A nanobody against the VWFD domain of human Mucin-19

A methionine in a loop near the end of the Mucin-19 VWFD domain offers a binder two kinds of grip: a flexible, nonpolar side chain to lean against and a backbone available for hydrogen bonding. The nanobody followed here starts out using both.

Target sequence: GRCKVEGSSLTTFDGVKYNFPGNCHFLAVHNEDWSISVELRPCPSGQTGTCLNSVTLLLNSSVPVDKYVFNSDGTVTNDKIRNQGYYYSDKIQIFNASSSYLQVETYFHVKLQIQIVPVMQLYVSMPPNQFTDTVGLCGSYNNKAEDDFMSSQNILEKTSQAFANSWEMMSCPKGNPSSCI

Starting nanobody: QVQLVESGGGLVQAGGSLRLSCAASRYTFSDFAMAWFRRAPGKEREFVAAIDESESITYYADSVKGRFTISRDHAKNTVSLQMNSLRPEDTAVYYCAIGPVLLHPFSDRLAKYWGQGTRVTVSA

Here is the predicted structure of the unmutated complex.
Amino acid sequence: GRCKVEGSSLTTFDGVKYNFPGNCHFLAVHNEDWSISVELRPCPSGQTGTCLNSVTLLLNSSVPVDKYVFNSDGTVTNDKIRNQGYYYSDKIQIFNASSSYLQVETYFHVKLQIQIVPVMQLYVSMPPNQFTDTVGLCGSYNNKAEDDFMSSQNILEKTSQAFANSWEMMSCPKGNPSSCI
Amino acid sequence: QVQLVESGGGLVQAGGSLRLSCAASRYTFSDFAMAWFRRAPGKEREFVAAIDESESITYYADSVKGRFTISRDHAKNTVSLQMNSLRPEDTAVYYCAIGPVLLHPFSDRLAKYWGQGTRVTVSA
Repeated sequence: GRCKVEGSSLTTFDGVKYNFPGNCHFLAVHNEDWSISVELRPCPSGQTGTCLNSVTLLLNSSVPVDKYVFNSDGTVTNDKIRNQGYYYSDKIQIFNASSSYLQVETYFHVKLQIQIVPVMQLYVSMPPNQFTDTVGLCGSYNNKAEDDFMSSQNILEKTSQAFANSWEMMSCPKGNPSSCI
Repeated sequence: QVQLVESGGGLVQAGGSLRLSCAASRYTFSDFAMAWFRRAPGKEREFVAAIDESESITYYADSVKGRFTISRDHAKNTVSLQMNSLRPEDTAVYYCAIGPVLLHPFSDRLAKYWGQGTRVTVSA
């Protein structure tokens, strides 16, 4: 199964689909040693709707943490990346899989496929049965669709919006909704 | 290994004040959010306060708002909890925690490193 973030259309690892027109940063997949978050913003073309503006991969198995920000223009922000287009290390490989897609492969076999053209979309794949207690907008990868709406407070939410809002990151400014536009 | 060490706990009369401190060994806090939790005897651990990596965003449990203040010092690698107007129900072991992701509302599942705790006892 793959988690999909296609604007406001989300699909969990277990195949549950929902619409979430969120604004600002949300935790998509979290494990104790790594996480993937997404930045959702109003679309710049004047369309009513939500666009994926950036994806952040955070590797935190040791300190200091290693953060990779994948921007909607196809650039990658990280202190070790000198050249755009590819980066190879013992922990992560980042390369253009095509003219429209950036591929990210981690040493723990989590893969991100990031469409850049025509609009940013995120696809996350993981080996089955390896990360069954992950949490976030992608739900848990445990073959139980009935618990995919478990909130960050361990409450099984009745609506996808209550579930998804529970994963909003503190990096979003409180009390200033215009900064998240 | 990252180790978090809390200090400043003790016995205080109701209405009094205490200041808790938490320091990390072999670690800078610059990329991490920090939080305080507490556990009263026979109860589940509960959230108290959190502060983000930028020091500009703070979040408090309703039970402590207006009485407790969280702060951090990046240069000294510390986080502090100023506890004023203490009540007997504030009696607990207080734990500091740090992690790279901090949510609204805060979730202790996302904390990466925890301290051993410092005891606070508030007598009537």

All structures and outcomes here come from computation, and none from a binding measurement. Residues are numbered sequentially along each chain, without an antibody numbering scheme.

The methionine is target M170. In the starting model, binder L102 and H104, both in CDR3, pair their backbones with those of target M170 and E168. Binder V101 and L103 rest against target L27 and M169, with L103 also reaching W167. The next stretch of CDR3 meets target S152 and Q153, while CDR1 lies against target V63 and V65. Each trial modifies the incumbent, the best design so far, and is judged against it.

Trial 1. P100L/L102F/H104R/K112I, all in CDR3, is predicted to bind better and becomes the incumbent. Binder R104 keeps the backbone pairing with target E168 and adds a salt bridge to its carboxylate, while F102 holds target M170 much as leucine does. Binder L100 stays on target N60 and exchanges L58 for W34 and V65. Binder I112 gives up lysine's hydrogen bonds and its salt bridge to target D33, resting on target E32 instead. The new charge pair is a plausible contributor, but the four effects cannot be separated.

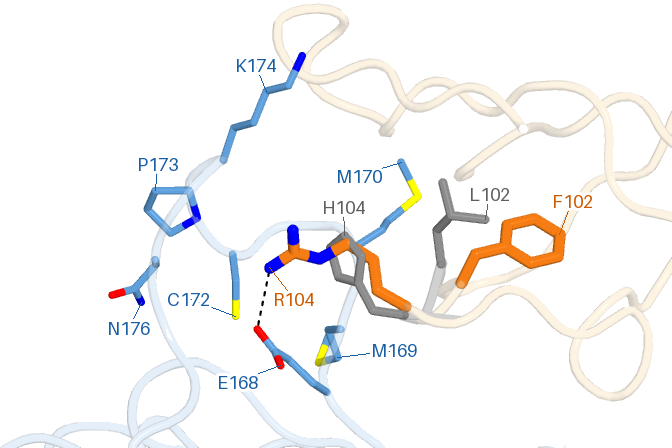
Binder H104R and L102F near target E168, M169 and M170, with old side chains in gray, new ones in orange and target residues in blue. Only one of the repeated predictions is pictured each time, with dashes for its possible hydrogen bonds; only those that persist from model to model count as bonds in the text.

Trial 2. With D108E in CDR3, predicted affinity falls, and the incumbent stays. Neither acid makes a lasting contact with the target, but the neighbors shift: binder S107 loses its hydrogen bond to the target S152 backbone as R109 gains one, R109 leaves target N154, and binder L110 leaves target L27. The cost may be an indirect effect on the loop's shape.

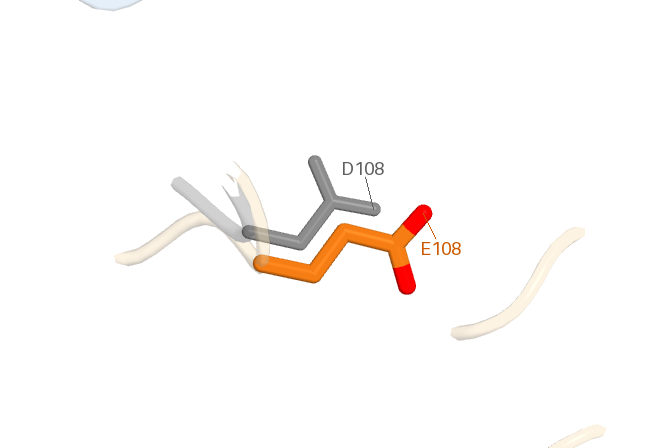
Binder D108E, with no target residue near enough to draw.

Trial 3. Y27L/F32Y/D108E/L110I is computed to be favorable, and all four substitutions are carried forward. In CDR1, binder Y32 keeps its ring against target N60 and V65 and adds a hydrogen bond to N60, presumably through the new hydroxyl. Binder position 27 loses touch with target V63. In CDR3, I110 retains target H30 but not target L27, and E108 still has no steady partner. D108E, unfavorable alone, may be either outweighed or accommodated by its companions.

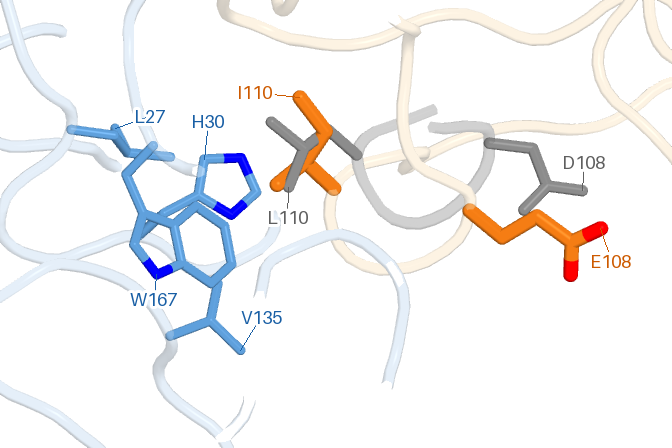
Binder L110I and D108E, with target L27, H30, V135 and W167.

Trial 4. With G99L/P105L in CDR3, predicted affinity rises, giving a new incumbent. Binder L105 preserves the backbone hydrogen bond to target Q153 and also lays its side chain against that glutamine. Position 99 has no stable target contact before or after. Nearby, binder L103 regains target L27, and R104 bonds to the target M170 backbone. Either added packing or a changed loop conformation could be responsible, since replacing glycine and proline alters backbone freedom.

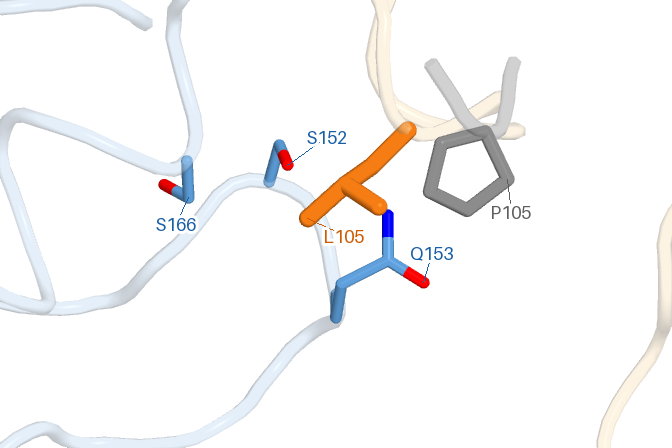
Binder P105L beside target S152, Q153 and S166.

Trial 5. I110L is predicted to bind worse, so isoleucine remains. Leucine keeps the packing and backbone hydrogen bond with target H30 and even adds target L27. However, binder R104 no longer lies against target M170, and R109 loses its bond to the target M150 backbone. The β-branched isoleucine may support the surrounding loop better, which would matter more than an extra local contact.

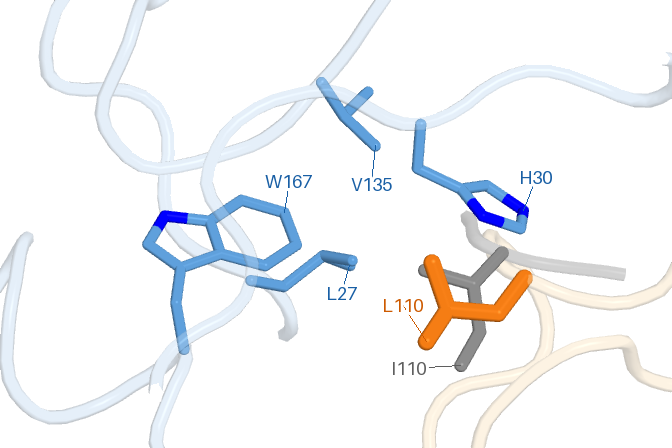
Binder I110L among target L27, H30, V135 and W167.

Trial 6. E55G, in CDR2, is computed to be unfavorable and is dropped. Neither residue engages the target steadily, so local contacts do not explain the result. Farther away, binder R104 trades target M170 for a salt bridge to E168 and a bond to P173, and R109 releases target M150.

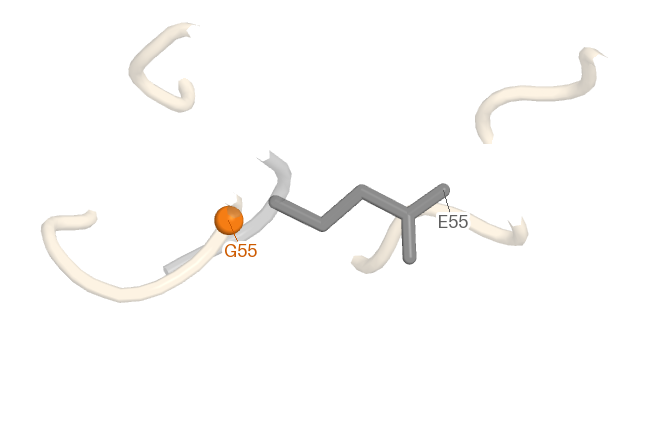
Binder E55G, with no target residue within drawing range.

Trial 7. With D31L/I112N, predicted affinity decreases sharply, and the incumbent stands. In CDR1, binder D31 rests on target V63, whereas L31 only grazes P64. Binder N112 stays against target E32 and adds a hydrogen bond to its backbone. Meanwhile, binder Y32 moves its hydrogen bond from target N60 to the V65 backbone, and L100 loses target H30. This rearrangement may outweigh the new bond, though neither substitution can be blamed alone.

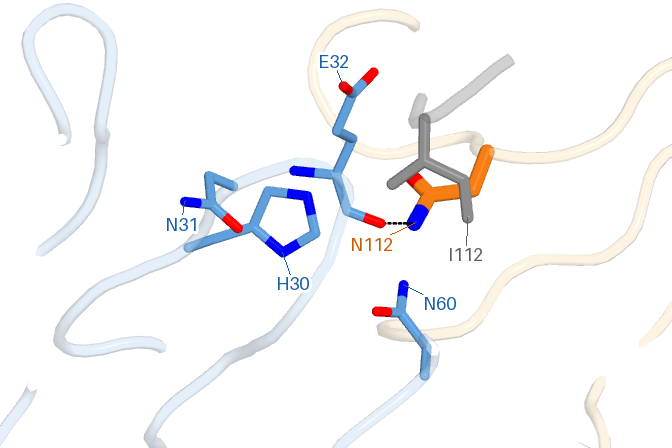
Binder I112N near target H30, N31, E32 and N60.

Trial 8. L105T/F106V is predicted to be damaging and is not kept. Binder T105 still touches target Q153 but lacks the backbone hydrogen bond to it. Binder V106 keeps its own bond to Q153 but loses the phenyl ring's contact with target M170. Binder R104 also leaves M170, and L103 leaves target M169, suggesting that the loop covers the methionines less well with this smaller pair.

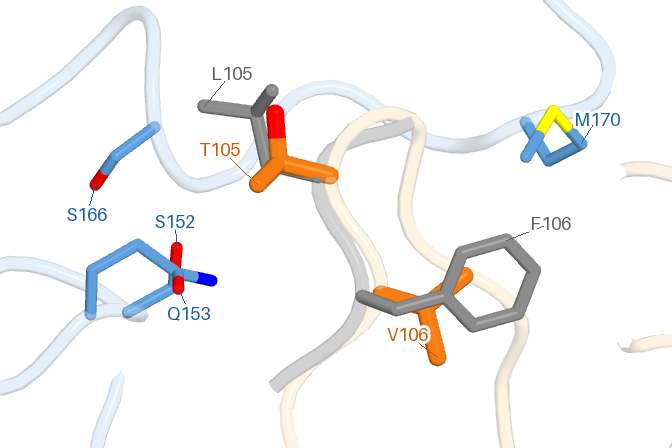
Binder L105T and F106V, with target S152, Q153, S166 and M170.

Trial 9. I110L/I112K is predicted to bind far worse, leaving the incumbent in place. Binder L110 reaches target L27 but loses the backbone hydrogen bond to H30. Binder K112 exchanges packing on target E32 for a bond to the N60 backbone, while Y32 loses its own bond to N60. The drop is larger than for I110L alone, which suggests that lysine adds a cost in this setting.

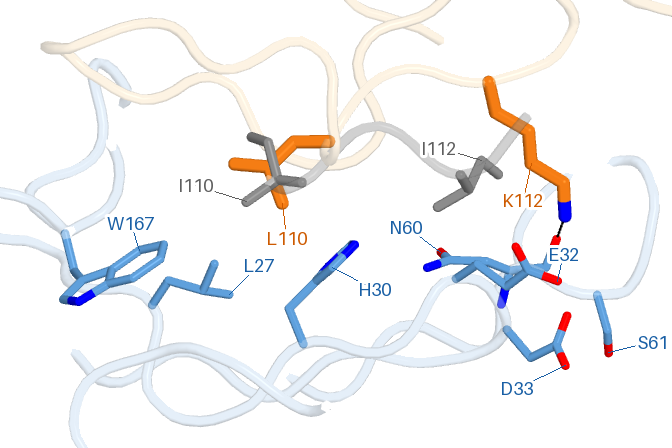
Binder I110L and I112K near target L27, H30, E32, D33 and N60.

Trial 10. With D31H/L103K/R109Q/I112N, predicted affinity falls steeply, and the set is discarded. The nanobody adopts a different pose. Binder K103 abandons target L27, W167 and M169 for the polar S152, Q153 and S166, as might be expected of a charge that is costly to bury. Binder Q109 retains none of arginine's network with target V135, M150, S151, S152 and N154. Binder H31 settles on target L58, V65 and K67, and N112 merely brushes target S152. Individual contributions remain unresolved.

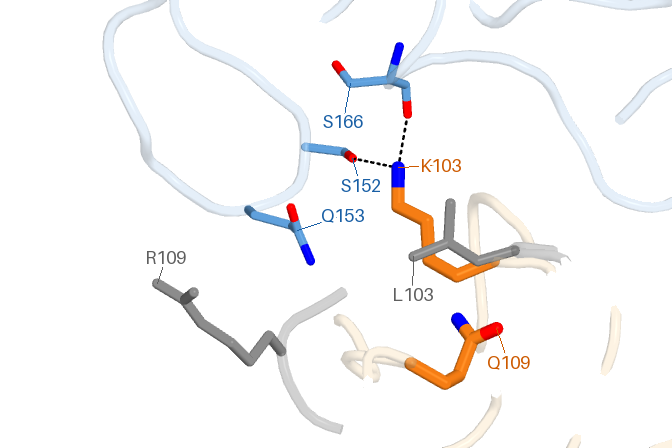
Binder L103K and R109Q near target S152, Q153 and S166, with the old binder laid onto the new pose.

Trial 11. A33G, in CDR1, is predicted to be slightly advantageous and joins the incumbent. Neither alanine nor glycine holds a target contact, and binder R104 loses its hydrogen bond to the target M170 backbone. The contacts do not account for this small gain.

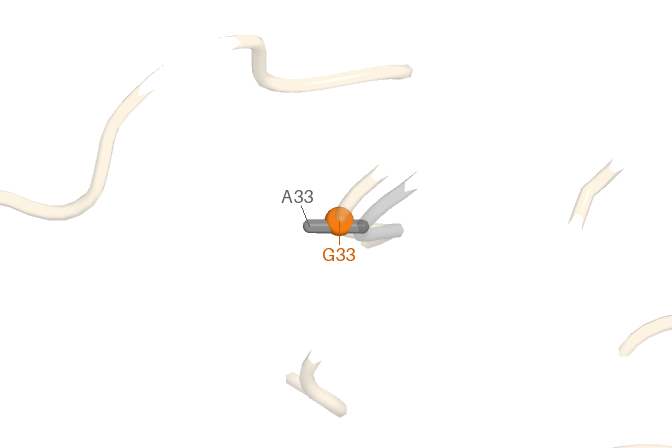
Binder A33G, with no target residue close enough to show.

Trial 12. F102L/L105N is predicted to be tolerated, with little change either way, and the incumbent is retained. Binder L102 and N105 lose their packing on target M170 and Q153, respectively, yet both keep their backbone hydrogen bonds. Those bonds may matter more than side-chain identity here, although new contacts, such as binder Y59 on target I181, could be compensating.

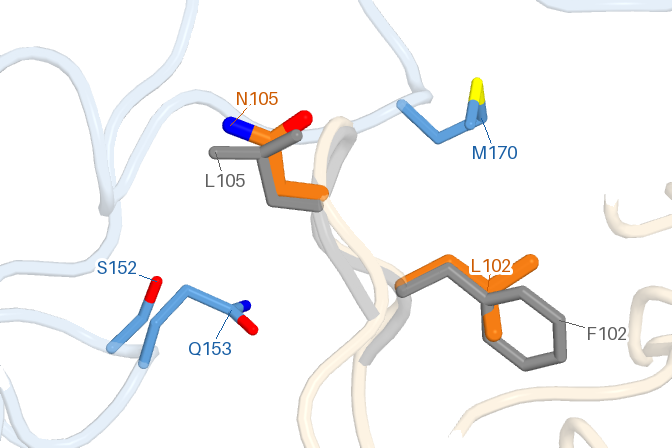
Binder L105N and F102L, with target S152, Q153 and M170.

Trial 13. R104D is computed to be strongly unfavorable, so arginine stays. Binder R104 forms a salt bridge with target E168, bonds to the backbones of C172 and P173, and lies along K174. Aspartate keeps the backbone pairing and finds new contacts, including target S178 and I181, but places a negative charge beside E168. Repulsion in place of attraction is the likely cause, along with lost packing at binder F102, L103 and L105.

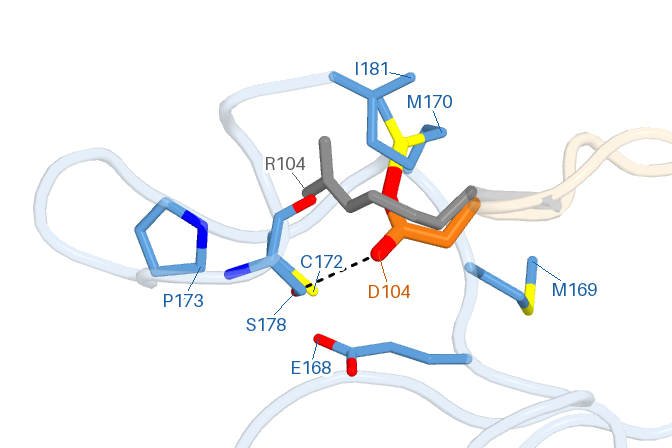
Binder R104D among target E168, M170, C172, P173, S178 and I181.

Trial 14. With F102L/L105R/I110L/I112K, predicted affinity decreases greatly, and nothing is carried forward. Binder L102 and R105 preserve the contacts with target M170 and Q153. Binder K112 leaves target E32 for a salt bridge to D33 and a bond to the N60 backbone. As in trial 9, binder L110 lacks the bond to target H30, and Y32 loses its bond to N60. The shared I110L/I112K pair is therefore the likelier source of the loss, despite the salt bridge.

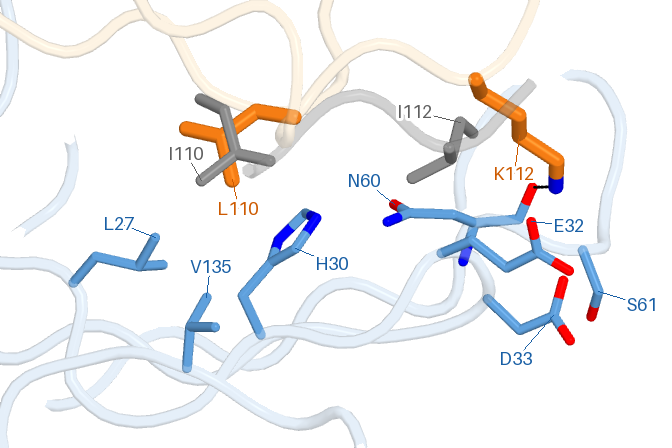
Binder I110L and I112K, with target L27, H30, E32, D33 and N60.

Trial 15. D31F/L103W/R109M/I112H is predicted to bind much worse, and the incumbent is unchanged. The pose shifts, as it does when the same positions change in trial 10. Binder W103 sits on target S152 and Q153, away from the nonpolar patch, and M109 has no lasting partner. Binder F31 meets target L58, V65 and K67, while H112 bonds to the target S152 backbone. Tryptophan may be too bulky for leucine's place, and methionine cannot reproduce arginine's hydrogen bonds, but neither is tested alone.

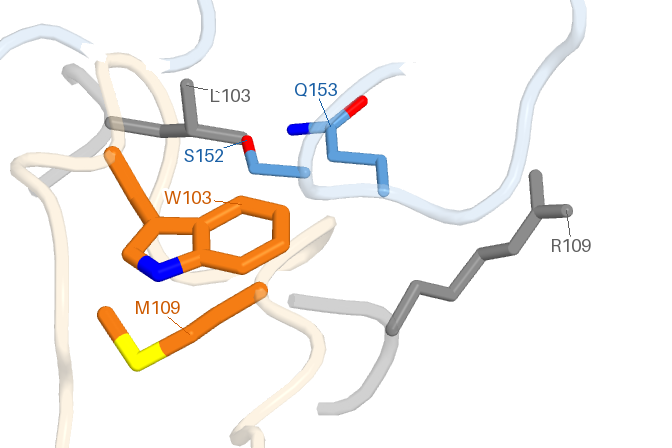
Binder L103W and R109M near target S152 and Q153, with the old binder laid onto the new pose.

The best design overall is the incumbent from trial 11, which carries Y27L/F32Y/A33G/G99L/P100L/L102F/H104R/P105L/D108E/L110I/K112I. It is predicted to bind far better than the starting nanobody, and its interface is modelled with confidence.

Final nanobody: QVQLVESGGGLVQAGGSLRLSCAASRLTFSDYGMAWFRRAPGKEREFVAAIDESESITYYADSVKGRFTISRDHAKNTVSLQMNSLRPEDTAVYYCAILLVFLRLFSERIAIYWGQGTRVTVSA

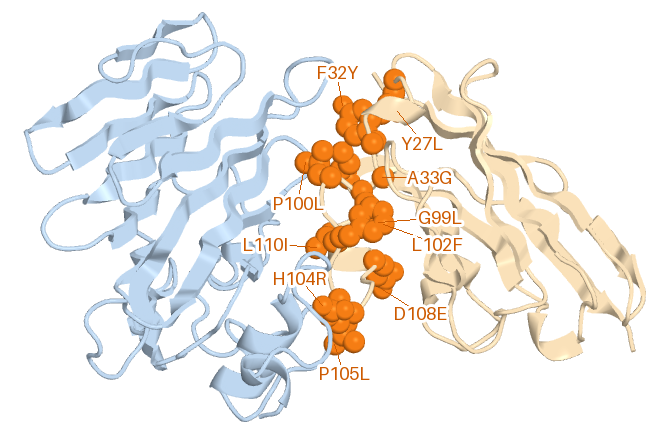
The whole final complex, with the target in pale blue, the binder in pale orange and side chains that differ from the start as orange spheres.

The predictions favor a binder whose CDR3 backbone bonds to target E168, M170 and Q153, with aliphatic side chains at binder 101 and 103 covering the patch formed by target L27, W167 and M169. Single substitutions give the clearest preferences: arginine over aspartate at binder 104, facing target E168, and isoleucine over leucine at binder 110, beside target H30. Combined substitutions support, less directly, binder R109 along target M150 to N154, binder F106 on target M170, binder I112 on target E32, and binder Y32 bonded to target N60. Binder positions 102 and 105 appear more permissive, provided their backbone bonds survive.

The predictions disfavor an acid next to target E168, shrinking binder 105 and 106 together, and replacing binder 31, 103, 109 and 112 as a group. They also caution against judging a substitution by its new contacts alone, since a local gain on this surface often comes with losses elsewhere along the binding loops.